Minibinder mutations against a Psychrobacter integrase arm-type DNA-binding domain-containing protein

Target sequence: MEQRKPISSDRSISSHKAEDKEYLVPVKGCPKLYLMVRPNGTKSWVYRYLSPTYSKNRRLSLGVYPNVSFARACDIWRENEDFITKGLDPKEHREEIRHILVSKTKNSFNHFAWEYFDTLEQTQKVNS

Starting binder: SSLELLEEKAKEFKEAVRVLLPETLEREAMKFVLKKVKDEKTVKKVVDEVLKDYPDLSEEAKENMILIATIAAKMGKPKEFIKFLN

A model of the two together, with the target as the first chain:
Amino acid sequence: MEQRKPISSDRSISSHKAEDKEYLVPVKGCPKLYLMVRPNGTKSWVYRYLSPTYSKNRRLSLGVYPNVSFARACDIWRENEDFITKGLDPKEHREEIRHILVSKTKNSFNHFAWEYFDTLEQTQKVNS
Amino acid sequence: SSLELLEEKAKEFKEAVRVLLPETLEREAMKFVLKKVKDEKTVKKVVDEVLKDYPDLSEEAKENMILIATIAAKMGKPKEFIKFLN
């Protein structure tokens, strides 16, 4: 158990200053969720969990503060906890969903490009 | 309105670019690719040349750059794609 006081709002985040080594600050109400403070002052969200699939401790970066706000980090935490409850590994599910999206986008990219340029041409051609 | 439709299509196209090239560094490199590519035949060569300056980009990023540049070359519009990389 880390000895640092849990954060509960955006307001408490700015008080966490860089130190010689990176450190984790727990998030109140979100077990396994931490704010990581790096020596260069960068702050990011880390989710540390026991994989139900591999019986191993794993970790996910959930993004950089403030691009990912305290509220968004807690929302993402809840999504990951839902995966754990279902016996699913959140890391593999995120990668699978991203892979599916990338694959669909590759297959549709030509369509998106032609749709835009066809629409542009039609918008620029006005019949009176 | 036709302006609203155009804005919708632009947003969809930009989002597709961001799915394939999610990192700012990838999109920066892609701008150089699009400025140099002339036709489908030279796409891979242009990508390889540009990526000499970006040695840490993934093989997946390279594949996606080739896809985008190939389509841009087929359409005869490689420079017109650049504004969607911002």

All structures and binding outcomes here are computed predictions, and none comes from an assay.

1. The first trial evaluates L6Y/A10L/F81K, and the resulting binder is predicted to be far looser than the starting design, which remains the template. In the template, binder Leu6 and Ala10 in helix 1 meet target Tyr116, and Phe81 in helix 5 rests against target Phe109 and Phe117. The variant cannot be placed reliably. Putting a charged lysine among aromatic rings is a plausible cause, though not an isolated one.

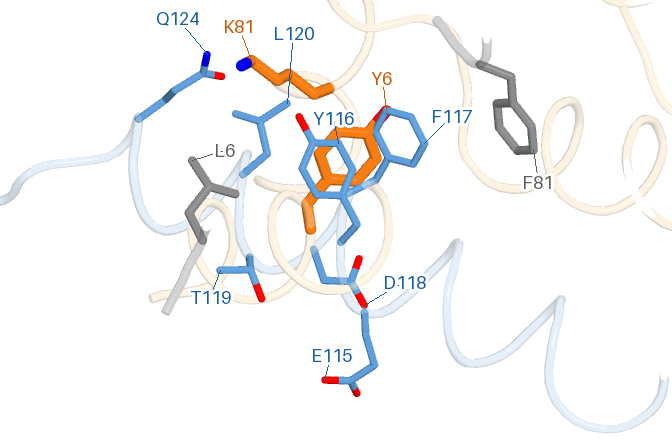
L6Y/F81K overlaid on the template's pose near target Tyr116, Phe117 and Leu120, with old side chains gray, new ones orange and target residues blue. The close-ups each come from a single predicted structure, whose polar contacts are dashed; some don't hold up in repeat predictions, and the text doesn't count them.

2. Set against the template, V19I/I71T shows about the same predicted binding and is not kept. Binder Ile19 in helix 1 retains target Val102 and Thr105 but loses Leu101. In helix 4, binder Thr71 meets target Phe109 and Asn110 as isoleucine does, suggesting that this site does not need a large hydrophobic group.

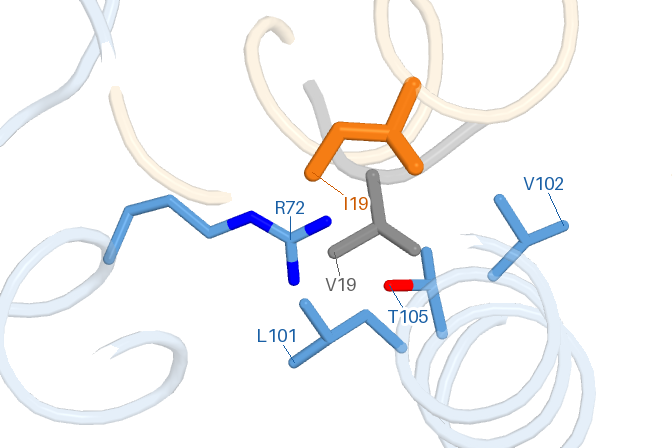
V19I beside target Leu101, Val102 and Thr105.

3. Built from the template, L25S/N64H is predicted to be the stronger binder and becomes the new template. Binder position 25 in helix 2 has no lasting target contact either way. In helix 4, binder Asn64 only grazes target Lys106, whereas His64 lies against it. The ring may offer the long lysine chain more surface, though an indirect effect of Ser25 is possible.

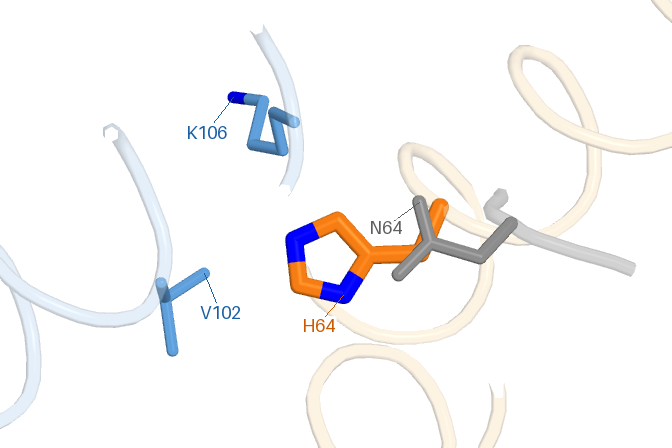
N64H beside target Val102 and Lys106.

4. Here A10W/E12N/F13M keeps predicted binding about steady, and the template stays. Binder Trp10 and Asn12 retain target Tyr116 and Phe112, respectively. Binder Met13 still meets target Phe109, Phe112 and Ala113 but gives up Tyr116. New contacts from helix 5, including binder Phe84 with target Phe117, may compensate.

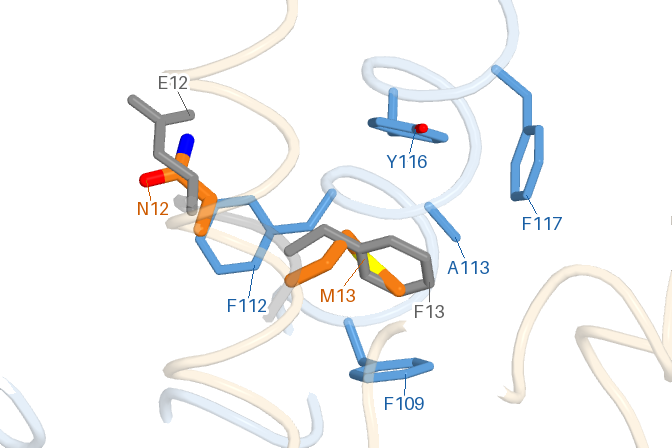
E12N/F13M beside target Phe109, Phe112, Ala113 and Tyr116.

5. This trial evaluates L20F/K77R/F84N, which is predicted to bind far more loosely and is dropped. In the template, binder Leu20 fits against target Thr105, Lys106 and Phe109, loop residue Lys77 lies along target Phe117, and Phe84 meets target Tyr116. No reliable pose emerges for the variant. Crowding at position 20 or losing the ring at 84 could be responsible.

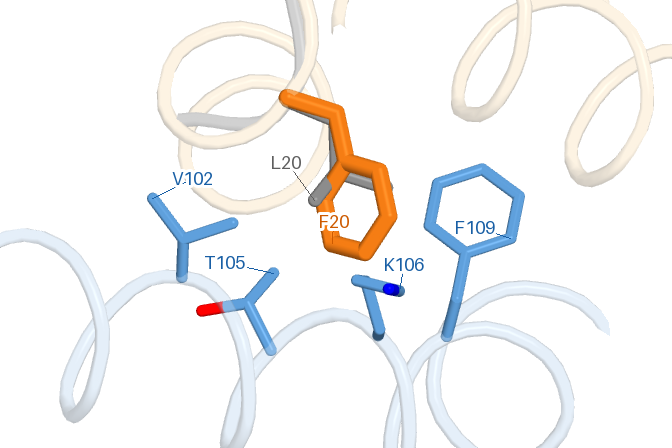
L20F overlaid on the template's pose near target Thr105, Lys106 and Phe109.

6. Compared with the template, A10G/L67Y/E80W has inferior predicted binding and is set aside. Binder Tyr67 adds a hydrogen bond to the backbone of target Lys106, and binder Trp80 spreads over target Tyr116, Phe117 and Leu120. However, binder Gly10 hardly reaches target Tyr116, and binder Phe13 loses it. Glycine may loosen helix 1 enough to outweigh the gains.

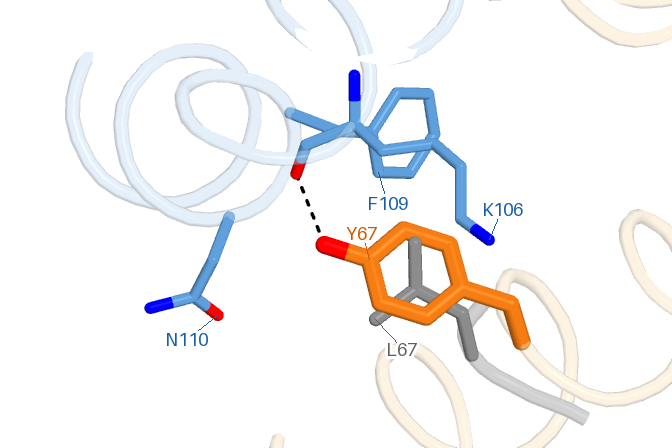
L67Y beside target Lys106, Phe109 and Asn110.

7. The S1N/T24S/I71S variant is the stronger predicted binder and takes over as the template. Binder positions 1 and 24 make no consistent target contact. Binder Ser71 stays against target Phe109 and forms a hydrogen bond to Asn110, which isoleucine cannot make. Binder Leu67 also gains target Phe109, while Met75 loses target Trp114. Pairing a small hydroxyl side chain with the amide is the likeliest benefit, although it is not tested alone.

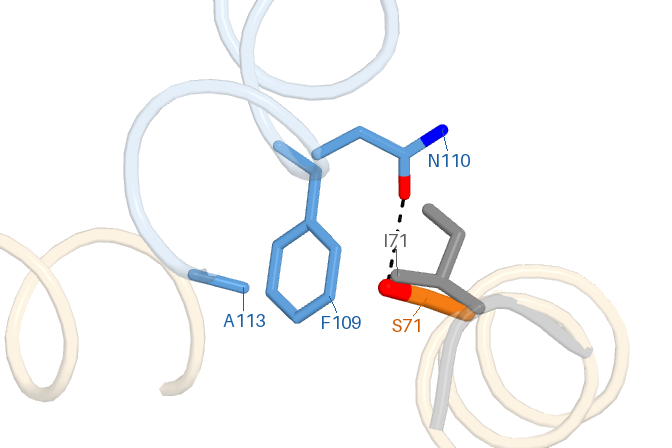
I71S beside target Phe109, Asn110 and Ala113.

8. Here L6M/A10F/K77W sharply lowers predicted binding and is discarded. Binder Met6 extends to target Thr123, while Phe10 and Trp77 keep target Tyr116 and Phe117, respectively. The losses lie elsewhere: binder Glu12 leaves target Phe112, and binder Lys83 loses its hydrogen bond to target Tyr116. Bulk at position 10 is an insufficient explanation, since trial 4 tolerates tryptophan there.

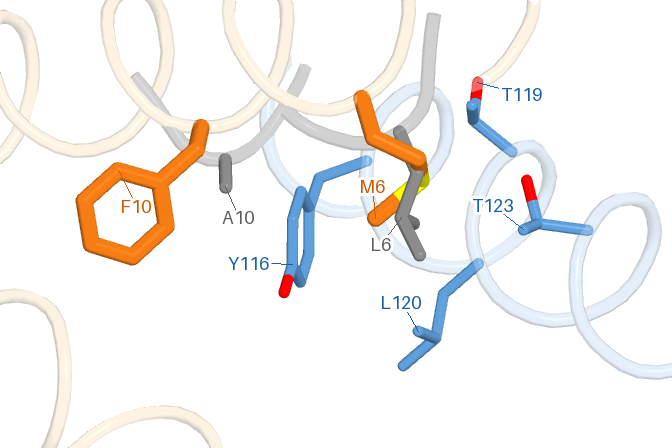
L6M/A10F beside target Tyr116, Thr119, Leu120 and Thr123.

9. Next comes K9F/E60D, predicted to be a far looser binder, so the template stands. Salt bridges disappear from both positions, binder Lys9 with target Glu115 and binder Glu60 with target Arg98. Aspartate keeps the charge but is probably too short. The pose shifts, with binder Phe9 among target Phe112, Tyr116 and Phe117, and binder Leu6 away from target Tyr116, Thr119 and Leu120.

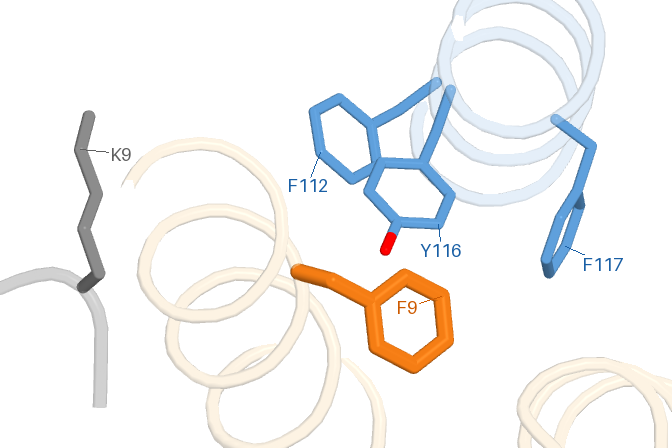
K9F beside target Phe112, Tyr116 and Phe117, with the old binder overlaid on the new pose.

10. Against the template, K9N/E12Q/L20Q has far inferior predicted binding and is not retained. The variant has no dependable pose, so only the old contacts offer clues. Binder Gln12 would remove a like charge near target Glu115, but Asn9 cannot form the salt bridge to it. Binder Gln20 also brings an amide to a site where leucine covers target Phe109.

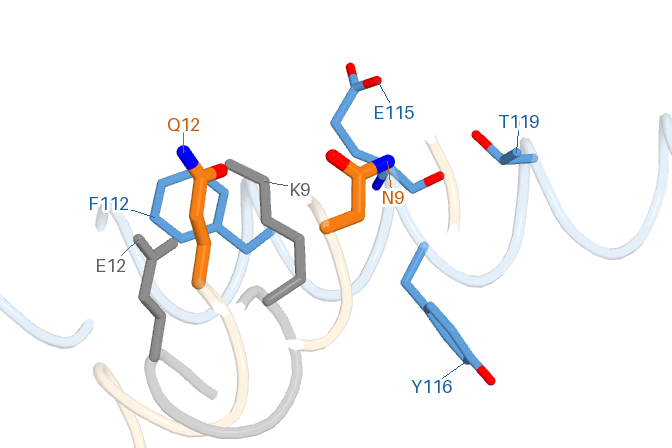
K9N/E12Q near target Phe112, Glu115 and Tyr116.

11. Built from the template, V19I/E60Y is the weaker predicted binder and goes no further. Binder Ile19 meets target Arg72, Val102 and Thr105, just as valine does. Binder Tyr60 gives up the salt bridge to target Arg98 and merely brushes His99 and Val102. As V19I also appears in the neutral trial 2, the lost charge pair is the likelier cause.

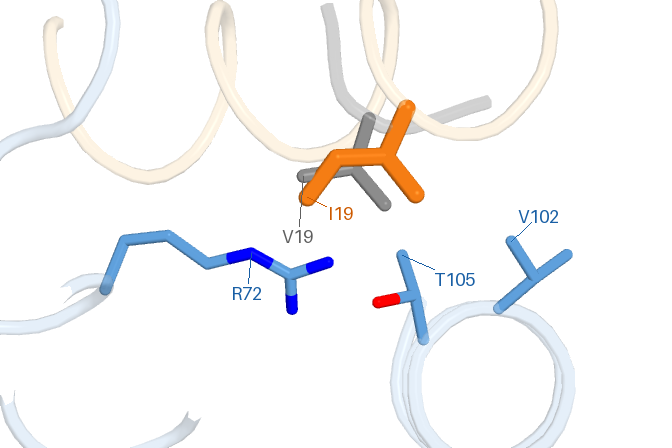
V19I beside target Arg72, Val102 and Thr105.

12. Here K9Y/I68W greatly lowers predicted binding, leaving the template unchanged. Binder Tyr9 replaces the salt bridge to target Glu115 with a hydrogen bond and trades Thr119 for Phe112. Binder Trp68 meets target Phe109, as isoleucine does. Binder Leu5 loses target Thr119, and binder Glu15 loses target Arg72 and the Ser69 backbone, suggesting that the larger rings disturb the seating of helix 1.

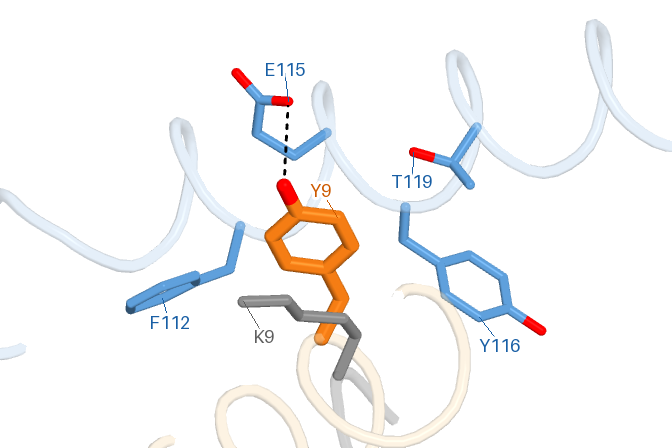
K9Y beside target Phe112, Glu115, Tyr116 and Thr119.

13. The trial of A16D/E60D gives a far looser predicted binder, which is dropped. Binder Ala16 nestles against target Phe109 and Phe112, whereas Asp16 meets only Thr105, probably because a carboxylate suits those rings poorly. Binder Glu12 and Phe13 also lose target Phe112, and Phe13 loses Tyr116. Binder Asp60 again fails to reach target Arg98.

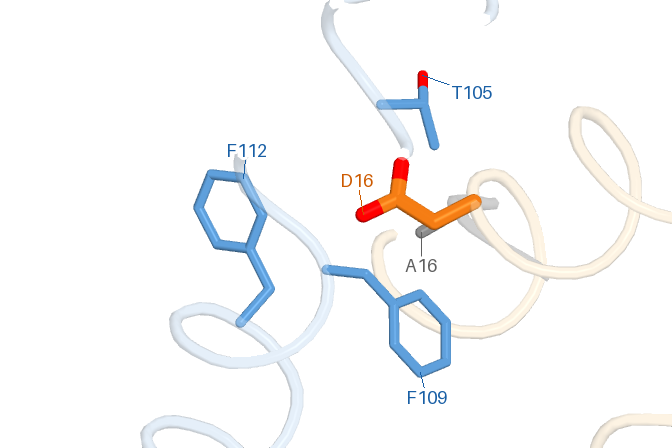
A16D beside target Thr105, Phe109 and Phe112.

14. Set against the template, L5K/H64N/S71T shows inferior predicted binding and is not adopted. Binder Lys5 keeps target Thr119. Binder Asn64 forms a hydrogen bond to target Lys106 in place of the ring contact, while binder Thr71 touches target Asn110 without serine's hydrogen bond. This is consistent with His64 and Ser71 helping earlier, though Lys5 may share in the loss.

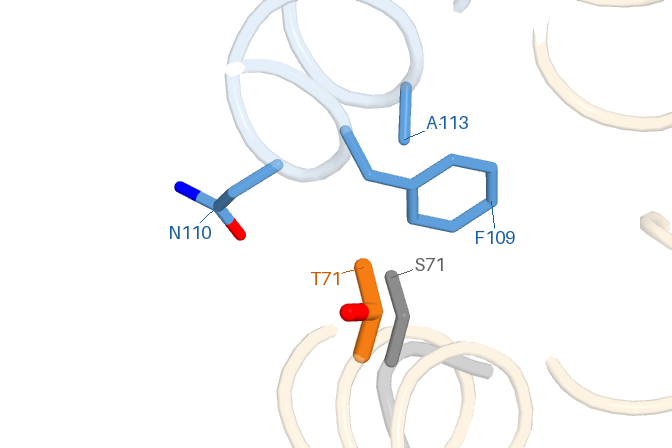
S71T beside target Phe109, Asn110 and Ala113.

15. The K9E/A16Y variant is predicted to be the weaker binder, and the template holds. Binder Glu9 forms a hydrogen bond to target Thr119 but faces Glu115 with a like charge, which probably repels it. Binder Tyr16 keeps target Phe109 and Phe112 and adds Thr105 and Ser108. That broader contact comes with binder Phe13 losing target Tyr116 and binder Glu15 losing its bond to the target's Ser69 backbone.

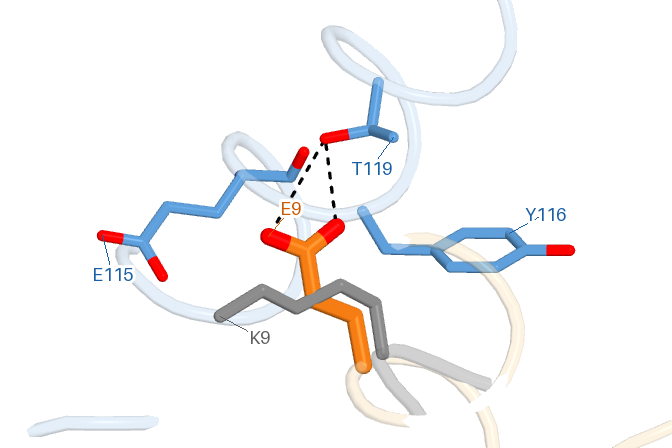
K9E beside target Glu115, Tyr116 and Thr119.

16. Here I68M/S71T/K77Y steeply lowers predicted binding and is not kept. Binder Met68 retains target Phe109, but binder Thr71 loses target Asn110, and binder Tyr77 leaves target Phe117 to skim Tyr116. As in trial 9, the pose shifts and binder Leu6 loses target Tyr116, Thr119 and Leu120. The contacts do not show which mutation drives the movement.

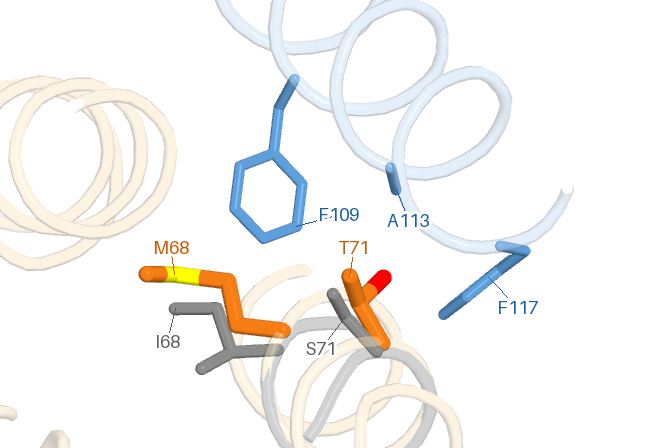
I68M/S71T beside target Phe109, Ala113 and Phe117, with the old binder overlaid on the new pose.

The best design is the template from trial 7, carrying S1N/T24S/L25S/N64H/I71S. It is predicted to bind far better than the starting design, with a confidently modelled interface.

Final binder: NSLELLEEKAKEFKEAVRVLLPESSEREAMKFVLKKVKDEKTVKKVVDEVLKDYPDLSEEAKEHMILIATSAAKMGKPKEFIKFLN

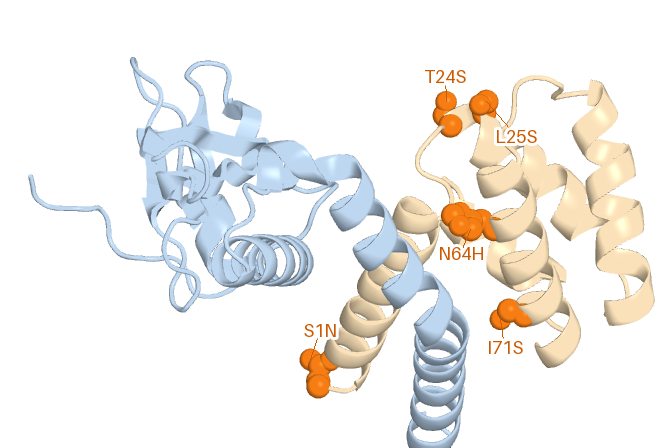
The final complex, with the target pale blue, the binder pale orange and side chains that differ from the start as orange spheres.

The predictions favor a binder that covers the target's aromatic helical face, formed by Phe109, Phe112, Tyr116 and Phe117, with closely fitting nonpolar side chains. Binder Leu6, Phe13, Ala16 and Leu20 supply these from helix 1, Leu67, Ile68 and Met75 from helix 4, and Phe81 and Phe84 from helix 5.

Around that core, they favor matched polar partners: binder Lys9 for target Glu115, a full-length glutamate at 60 for target Arg98, histidine at 64 against target Lys106, and serine at 71 for target Asn110. In the final model, binder Lys11, Glu15, Glu63 and Lys83 also pair with target Asp10, Ser69, Lys106 and Tyr116, respectively. Binder positions 10, 12, 13 and 19 accept some change, at least in the combinations tried.

The predictions disfavor charges placed against the aromatic face, as at binder positions 16 and 81, and the loss of either salt bridge from 9 or 60. Every variant replacing binder Leu20, Ile68 or Lys77 also fares far worse. Mutations always come in groups, so these preferences are inferences, but larger side chains and extra contacts repeatedly fail to improve predicted binding when existing contacts are lost.